# Editing an antibody Fv against a plasmid stabilization protein

The target, a plasmid stabilization protein from Mucilaginibacter: MAYTLRYAPTALETFDQVSRQLSERWGDVVVEKFKLRTVKVIEAIKESPFIYQSIASNLNVRKAFIHRNCSLFYEVGETTIEILFFWDNRQEPIL

The starting Fv, with heavy (H:) and light (L:) chains each numbered sequentially: VH: EVQLQQSGAELVKPGASVKLSCTSSGFTSKIYFIQWVKQRPEEGLEWIGRIIAGPGLAKYDPKFQGKATITVDTSSNTAYLQLNSLTSEDTALYYCTREDLNETPVFDYWGQGTLVTVSA VL: DIQMTQSPASLSASVGETVTITCRASGNIIGALSWFQQKQGKSPQLLVYSASNLADGVPSRFSGSGSGTQYSLKINSLQPEDFGTYYCQHTYAIPYTFGGGTKLEIK

Predicted starting complex, target first:
Amino acid sequence: MAYTLRYAPTALETFDQVSRQLSERWGDVVVEKFKLRTVKVIEAIKESPFIYQSIASNLNVRKAFIHRNCSLFYEVGETTIEILFFWDNRQEPIL
Amino acid sequence: EVQLQQSGAELVKPGASVKLSCTSSGFTSKIYFIQWVKQRPEEGLEWIGRIIAGPGLAKYDPKFQGKATITVDTSSNTAYLQLNSLTSEDTALYYCTREDLNETPVFDYWGQGTLVTVSA
Amino acid sequence: DIQMTQSPASLSASVGETVTITCRASGNIIGALSWFQQKQGKSPQLLVYSASNLADGVPSRFSGSGSGTQYSLKINSLQPEDFGTYYCQHTYAIPYTFGGGTKLEIK
């Protein structure tokens, strides 16, 4: 079964926010690495939507680490995968 | 001390709208999942929809599209369910539930329910 | 949309008995299934998530199992506090539909 990949507006907004924060603190090289890791994670999700564990047992919302300080949240539907948002773990440390 | 406190019972006329509230206290997460569930006597539980606090993304069962609107005010940790164009079929007990989006063991918290009675 | 067919609709049993409640999904939900208990006059409470994981504080006499389209909740050695209504819910894809419920009554 092929899934259609979609991006919520908040995915684009929070990606920009994280990218700007990384650029300000660490420079463009770190931002480029972040972008490359993001592409790899999204391709993995596209290929195997359930590869990352659900973050809530009652939800089809899943979390993938881009790196230790940034997570990507997405939702798997019947025929769609929706990238929901990126979250800076320092605002709400999960660990 | 974790609580979901729902607003009080509503008695409303057909055709009106009502806005129910669900306030979280004692939670620390800024990203969380709120669901609304309808229960009429003898009809069991019906899932209305959910909102993800943080991004503010709401989605609904198609049966409730246009009937229900779910919103959240993250500054007050309050989620809302607005029901429009009320009919007798909307008379029910309405629950909110919350689940935080993290990797720790899952907790599923339910509010006490809000009774909505639609009567002429 | 995925529909959940829960059976039986009602069940009578005595304290100490073992009962099994089932839910069938209209499509594969890959274990994205929860079980809830609702006692009369109370809010539902989560018992099992991800088909087989017990929620915090739930007695070990409850167990969930299943995969694909078939799921079960087993209650060993029923206690007086176990009587009530049980619901399954899938969270595989929106809408997150509930089963019709199983009322468990004292025989």

Every structure and binding outcome here was computed, with no affinity measurement behind it.

## Phenylalanine in place of H:Val106, asparagine in place of L:Tyr92

H:Val106, in CDR-H3, rested against the target's Ala56 and Ser57 (target residues take no prefix). L:Tyr92, in CDR-L3, touched Phe50 and hydrogen-bonded to Tyr3 and, through its backbone, Asn60. The bottom line was poorer predicted binding than the start, which remained the working design. The mutant could not be placed reliably, and neither edit could be blamed alone.

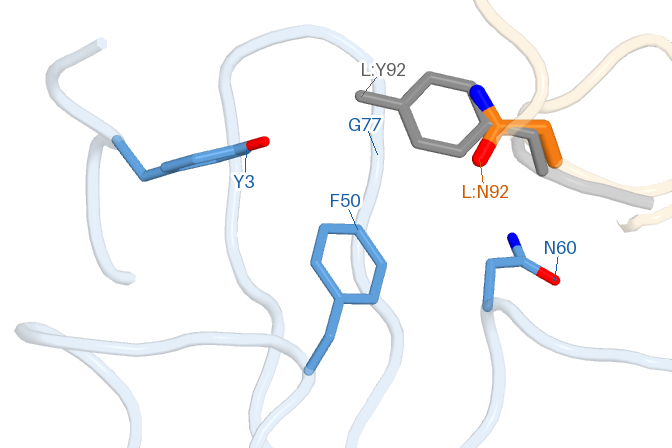
Asparagine (orange) in place of L:Tyr92 (gray), with target residues Tyr3, Phe50, Asn60 and Gly77 in blue. Only one of the repeated predictions is pictured each time, with dashes for its possible hydrogen bonds; the text follows the consensus of the predictions, so the two can differ.

## Serine in place of H:Arg50

This CDR-H2 arginine formed a salt bridge with Glu75. The mutant's predicted affinity came out behind the working design's. No trustworthy pose emerged; short, uncharged serine presumably left the acid without a partner that this arrangement needed.

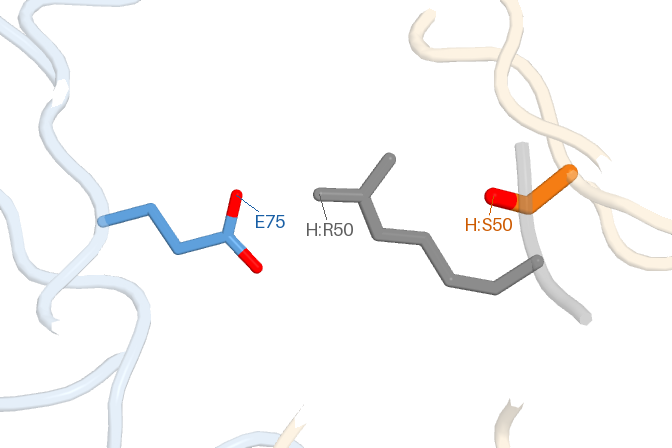
Serine in place of H:Arg50, with Glu75.

## Valine in place of H:Glu99

H:Glu99, in CDR-H3, touched Ala56 and hydrogen-bonded to Ser57's backbone. Carrying valine, the binder roughly matched the working design in predicted binding and was not kept. Valine retained only the Ala56 contact. The pose shifted, bringing H:Phe33 onto Ile55 and H:Leu101 off it, among other exchanges that may have balanced out.

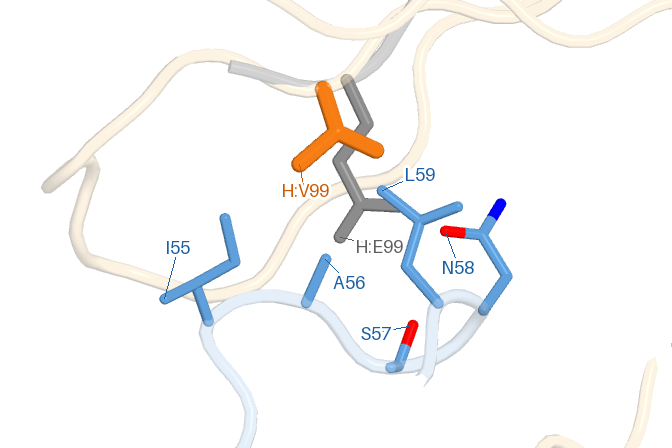
Valine in place of H:Glu99, beside Ile55 through Leu59.

## Tryptophan in place of H:Asn102

This CDR-H3 asparagine had no lasting target contact. The predicted effect of tryptophan was weaker binding. The complex became uncertain, and contacts offered no explanation, though so large a ring may have disturbed the loop.

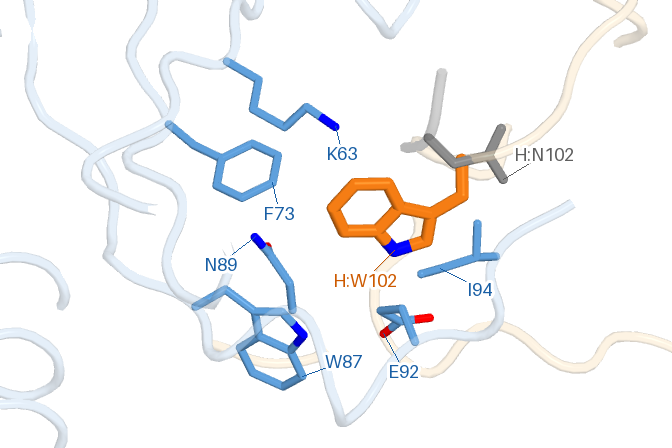
Tryptophan in place of H:Asn102, near Lys63, Phe73, Trp87 and Ile94.

## Threonine in place of H:Pro55

H:Pro55, in CDR-H2, lay against Thr10 and Phe85. The verdict on threonine was poorer predicted binding, with no dependable pose. Proline both restrains the backbone and offers a nonpolar ring, and either could have been missed.

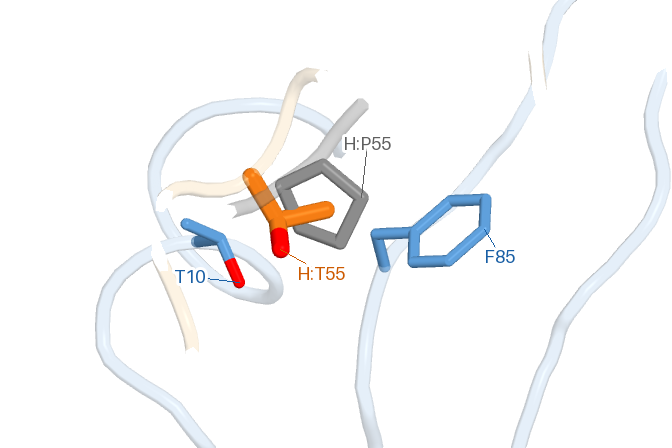
Threonine in place of H:Pro55, with Thr10 and Phe85.

## Proline in place of H:Asn102

The working design still held asparagine here, without a steady partner. With proline, predicted affinity fell behind, and the binder's position was unresolved. Like tryptophan, proline may have altered the shape of CDR-H3.

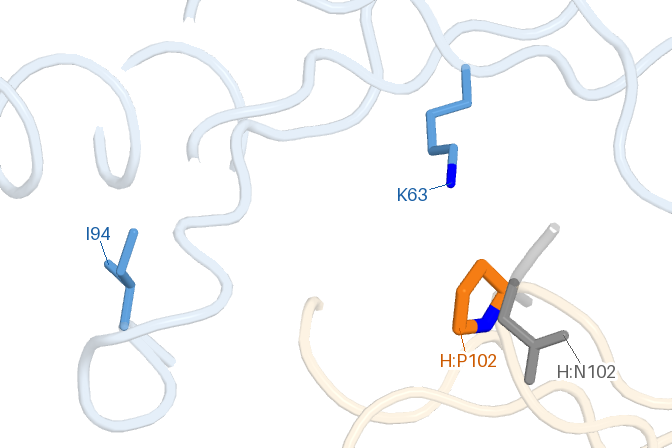
Proline in place of H:Asn102, near Lys63 and Ile94.

## Aspartate in place of H:Pro55

This edit again replaced the ring against Thr10 and Phe85. The mutant underperformed the working design in predicted binding and lacked a convincing pose. Both polar replacements thus suggested a preference for rigidity or nonpolar contact; nearby Glu13 might additionally have repelled aspartate.

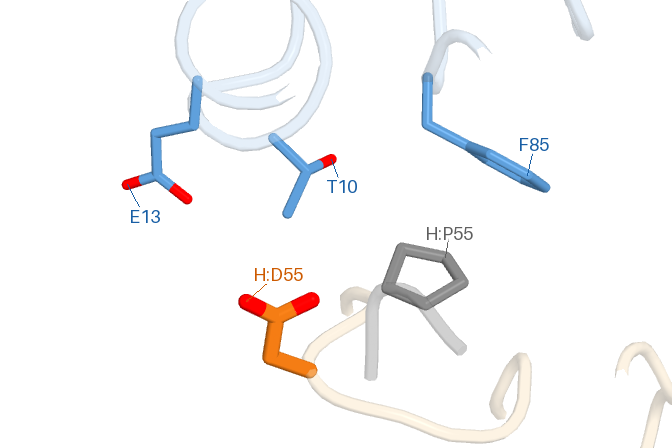
Aspartate in place of H:Pro55, laid onto the earlier design's pose, with Thr10, Glu13 and Phe85.

## Leucine in place of H:Phe33, arginine in place of L:Ser50

H:Phe33, in CDR-H1, pressed against Leu59, while L:Ser50, in CDR-L2, grazed Ser57. The pair was expected to weaken binding. With no reliable pose, lost aromatic packing could not be distinguished from crowding by arginine.

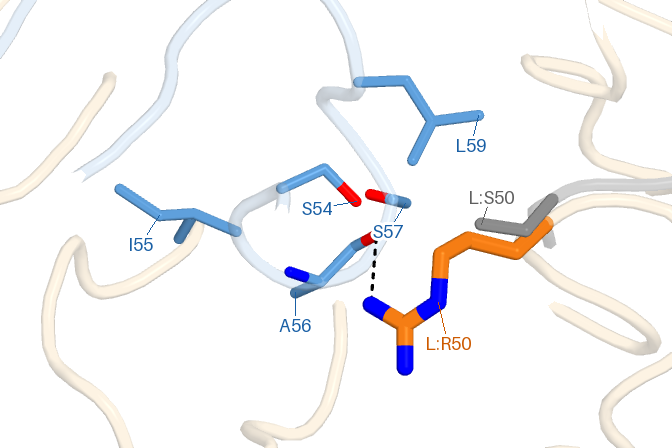
Arginine in place of L:Ser50, beside Ser54 through Ser57 and Leu59.

## Phenylalanine in place of L:Tyr92

This edit removed only the hydroxyl from the tyrosine that touched Phe50 and bonded to Tyr3 and Asn60. The bottom line was improved predicted binding, and the mutant became the working design. Phenylalanine lost the Tyr3 bond, kept the other two contacts and added packing against Glu78. The ring apparently mattered more than the hydroxyl, which is costly to strip of water.

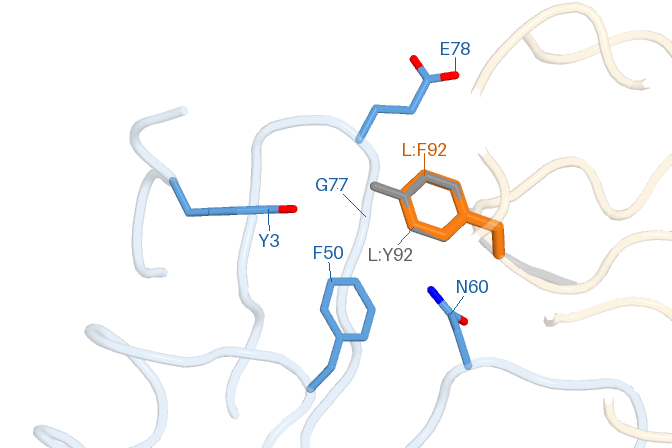
Phenylalanine in place of L:Tyr92, with Tyr3, Phe50, Asn60 and Glu78.

## Tryptophan in place of H:Glu99, serine in place of L:Ile94

H:Glu99 touched Ala56 and hydrogen-bonded to Ser57; L:Ile94, in CDR-L3, only brushed Glu75. Predicted affinity came out ahead, so both edits joined the working design.

Tryptophan spread across Ile55, Ala56 and Leu59, while serine stayed marginal. The pose shifted: H:Phe33 reached Ile55 and L:Phe92 gained packing on Asn60 and Gly77, but H:Arg50's salt bridge to Glu75 disappeared. A broad ring plausibly covered this nonpolar patch better than glutamate or the earlier valine, though neither edit was tested alone.

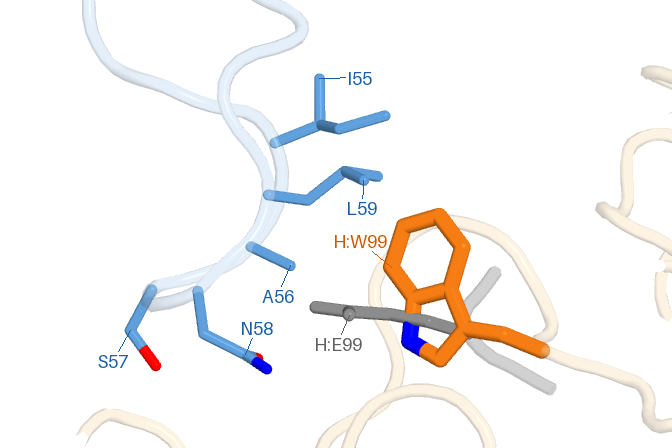
Tryptophan in place of H:Glu99, beside Ile55 through Leu59.

## Asparagine in place of H:Ser29

H:Ser29, in CDR-H1, made no consistent target contact. The mutant was modelled as binding about as well as the working design and was set aside. Asparagine skimmed Glu92, and L:Asp1 gained a backbone hydrogen bond to Glu78, both apparently of little consequence.

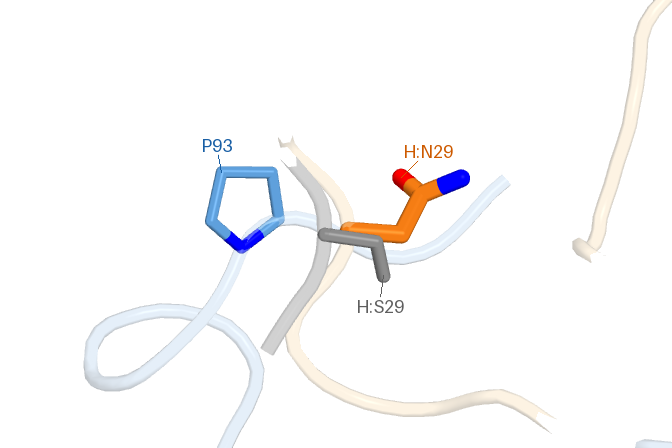
Asparagine in place of H:Ser29, near Pro93.

## Proline in place of L:Gly27

This CDR-L1 glycine scarcely reached Glu78. The computed effect of proline was much weaker binding. It packed against Glu78, but H:Phe33 lost Ile55 and H:Leu101 lost Phe73. Stiffening a flexible backbone position may have unsettled the wider fit.

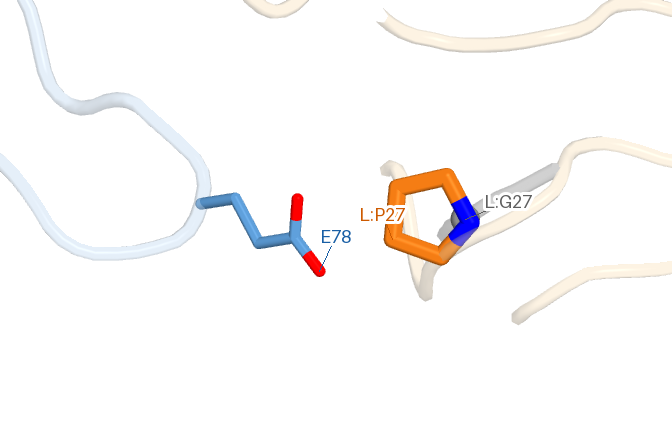
Proline in place of L:Gly27, with Glu78.

## Valine in place of L:Gly31

L:Gly31, also in CDR-L1, lightly touched Asn58. The verdict was poorer predicted binding. Valine touched Asn58 just as lightly, so contacts did not explain the decline; the loop may have needed glycine's backbone freedom.

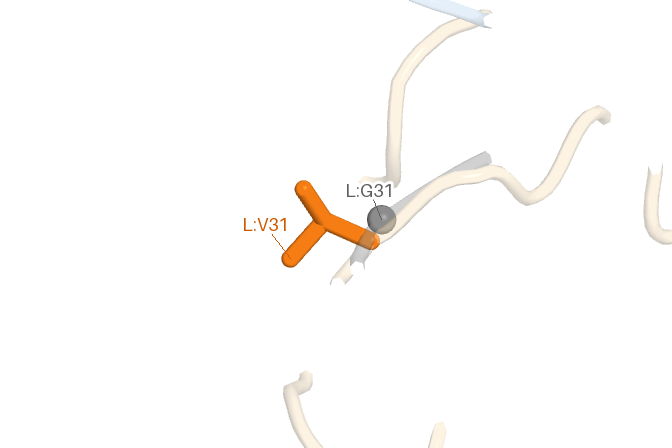
Valine in place of L:Gly31, with no target residue close enough to draw.

## Tyrosine in place of H:Val106, glycine in place of L:Thr91

H:Val106 now rested on Asn58. L:Thr91, in CDR-L3, hydrogen-bonded to Asn58 and, backbone to backbone, Asn60. Predicted affinity came out about even, and the working design stood. Tyrosine found no steady partner, and glycine kept only the Asn60 bond. These Asn58 contacts seemed dispensable, unless the edits compensated for each other.

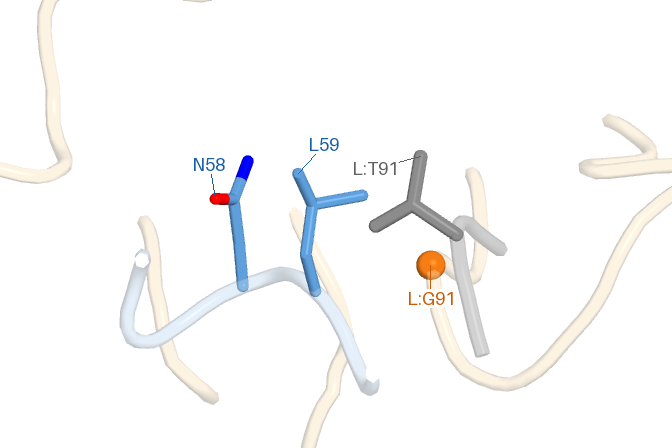
Glycine in place of L:Thr91, with Asn58 and Leu59.

## Valine in place of H:Ser29

H:Ser29 still had no regular partner on the target. Carrying valine, the binder fell far short of the working design in predicted binding. Valine made no steady contact either, and H:Phe33 lost Ile55. Since asparagine was tolerated, a branched, nonpolar side chain may have distorted CDR-H1.

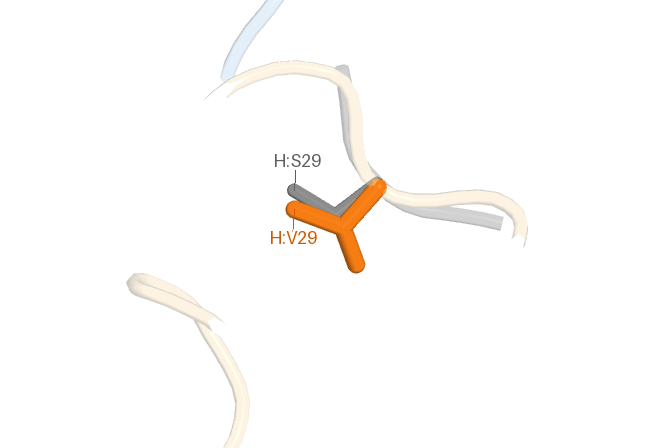
Valine in place of H:Ser29, with no target residue within drawing range.

## Glycine in place of H:Ile31

H:Ile31, in CDR-H1, leaned on Trp87. Glycine was expected to make binding much weaker. It formed a backbone hydrogen bond with Ile94, but the Trp87 contact vanished, H:Phe33 left Ile55, H:Pro55 left Thr10 and H:Leu57 left Ala8. Isoleucine's bulk probably helped seat both CDR-H1 and CDR-H2.

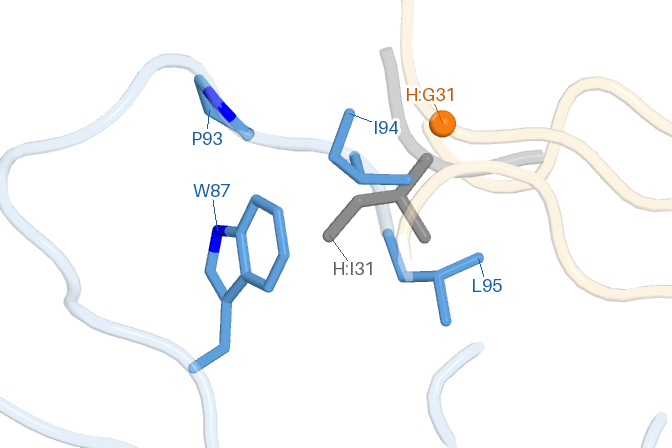
Glycine in place of H:Ile31, with Trp87 and Pro93 through Leu95.

## Tyrosine in place of L:Ala32

This CDR-L1 alanine sat against Asn58. The bottom line was improved predicted binding, and tyrosine entered the working design. It lay along Asn58, Leu59 and Asn60 and hydrogen-bonded to Arg62. Filling that space with a polar-tipped ring seemingly outweighed H:Leu101's lost contact with Phe73.

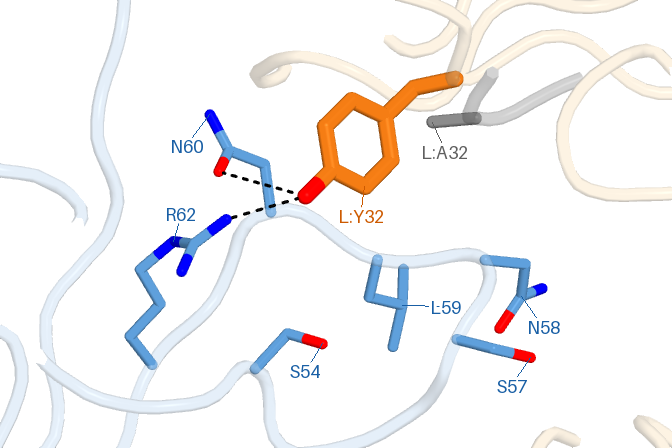
Tyrosine in place of L:Ala32, with Asn58, Leu59, Asn60 and Arg62.

## Phenylalanine in place of H:Asn102

By now H:Asn102 shared a backbone hydrogen bond with Ile55. The mutant's predicted affinity came out level, and it was not adopted. Phenylalanine held no steady contact, while L:Ser94 gained a hydrogen bond to Glu75, perhaps in compensation. Tolerance of this ring suggested that size alone did not explain tryptophan's result, although the surrounding design had changed.

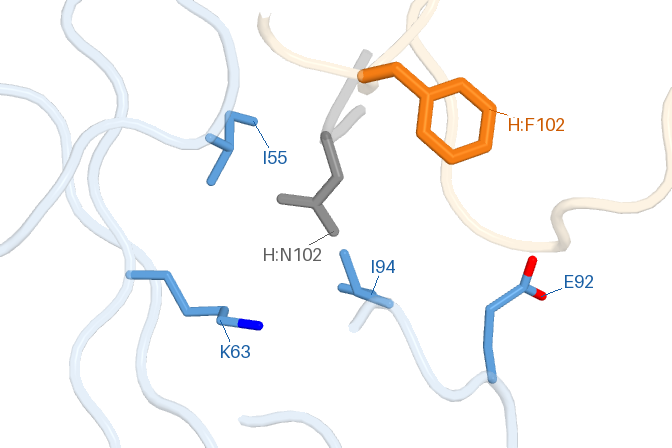
Phenylalanine in place of H:Asn102, near Ile55, Lys63, Glu92 and Ile94.

## The final design

The best design carried H:Trp99, L:Tyr32, L:Phe92 and L:Ser94. It was predicted to bind far better than the start, with a confidently modelled interface.

Its sequence: VH: EVQLQQSGAELVKPGASVKLSCTSSGFTSKIYFIQWVKQRPEEGLEWIGRIIAGPGLAKYDPKFQGKATITVDTSSNTAYLQLNSLTSEDTALYYCTRWDLNETPVFDYWGQGTLVTVSA VL: DIQMTQSPASLSASVGETVTITCRASGNIIGYLSWFQQKQGKSPQLLVYSASNLADGVPSRFSGSGSGTQYSLKINSLQPEDFGTYYCQHTFASPYTFGGGTKLEIK

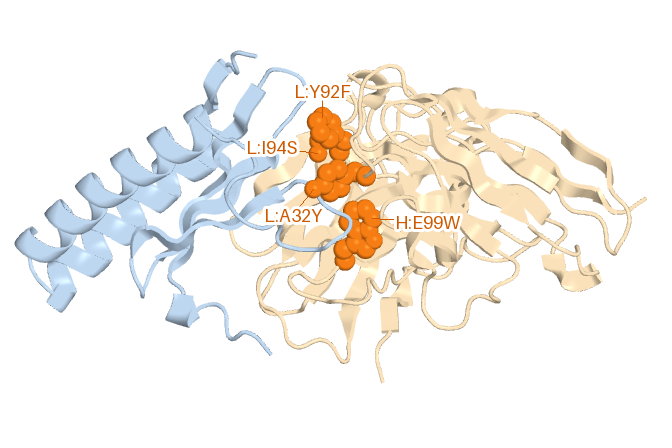
The whole final complex, with the target pale blue, the binder pale orange and the changed side chains as orange spheres.

## What this target wants from a binder

The predictions favored aromatic rings around the target's Ile55–Asn60 stretch. H:Phe33 covered Ile55, Leu59 and Val61; H:Trp99, introduced alongside L:Ser94, joined L:Tyr96 on Leu59; and L:Tyr32 and L:Phe92 both lay against Asn60. A hydroxyl suited L:32, where it reached Arg62, but L:92 fared better without one.

They also favored keeping nonpolar side chains against Leu84, Phe85 and Trp87, supplied by H:Ile31, H:Ile52, H:Pro55 and H:Leu57. H:Lys59's salt bridge to Glu82 and L:Tyr96's hydrogen bond to Glu75 persisted but were never tested. H:Arg50 seemed important initially, although its bridge later disappeared.

The predictions disfavored glycine at H:31, threonine or aspartate at H:55, and, in the starting design, serine at H:50 and tryptophan or proline at H:102. They also argued against proline at L:27 and valine at L:31 or H:29, loop positions that mattered despite little target contact. All three large drops in predicted binding coincided with H:Phe33 leaving Ile55, making that contact worth watching.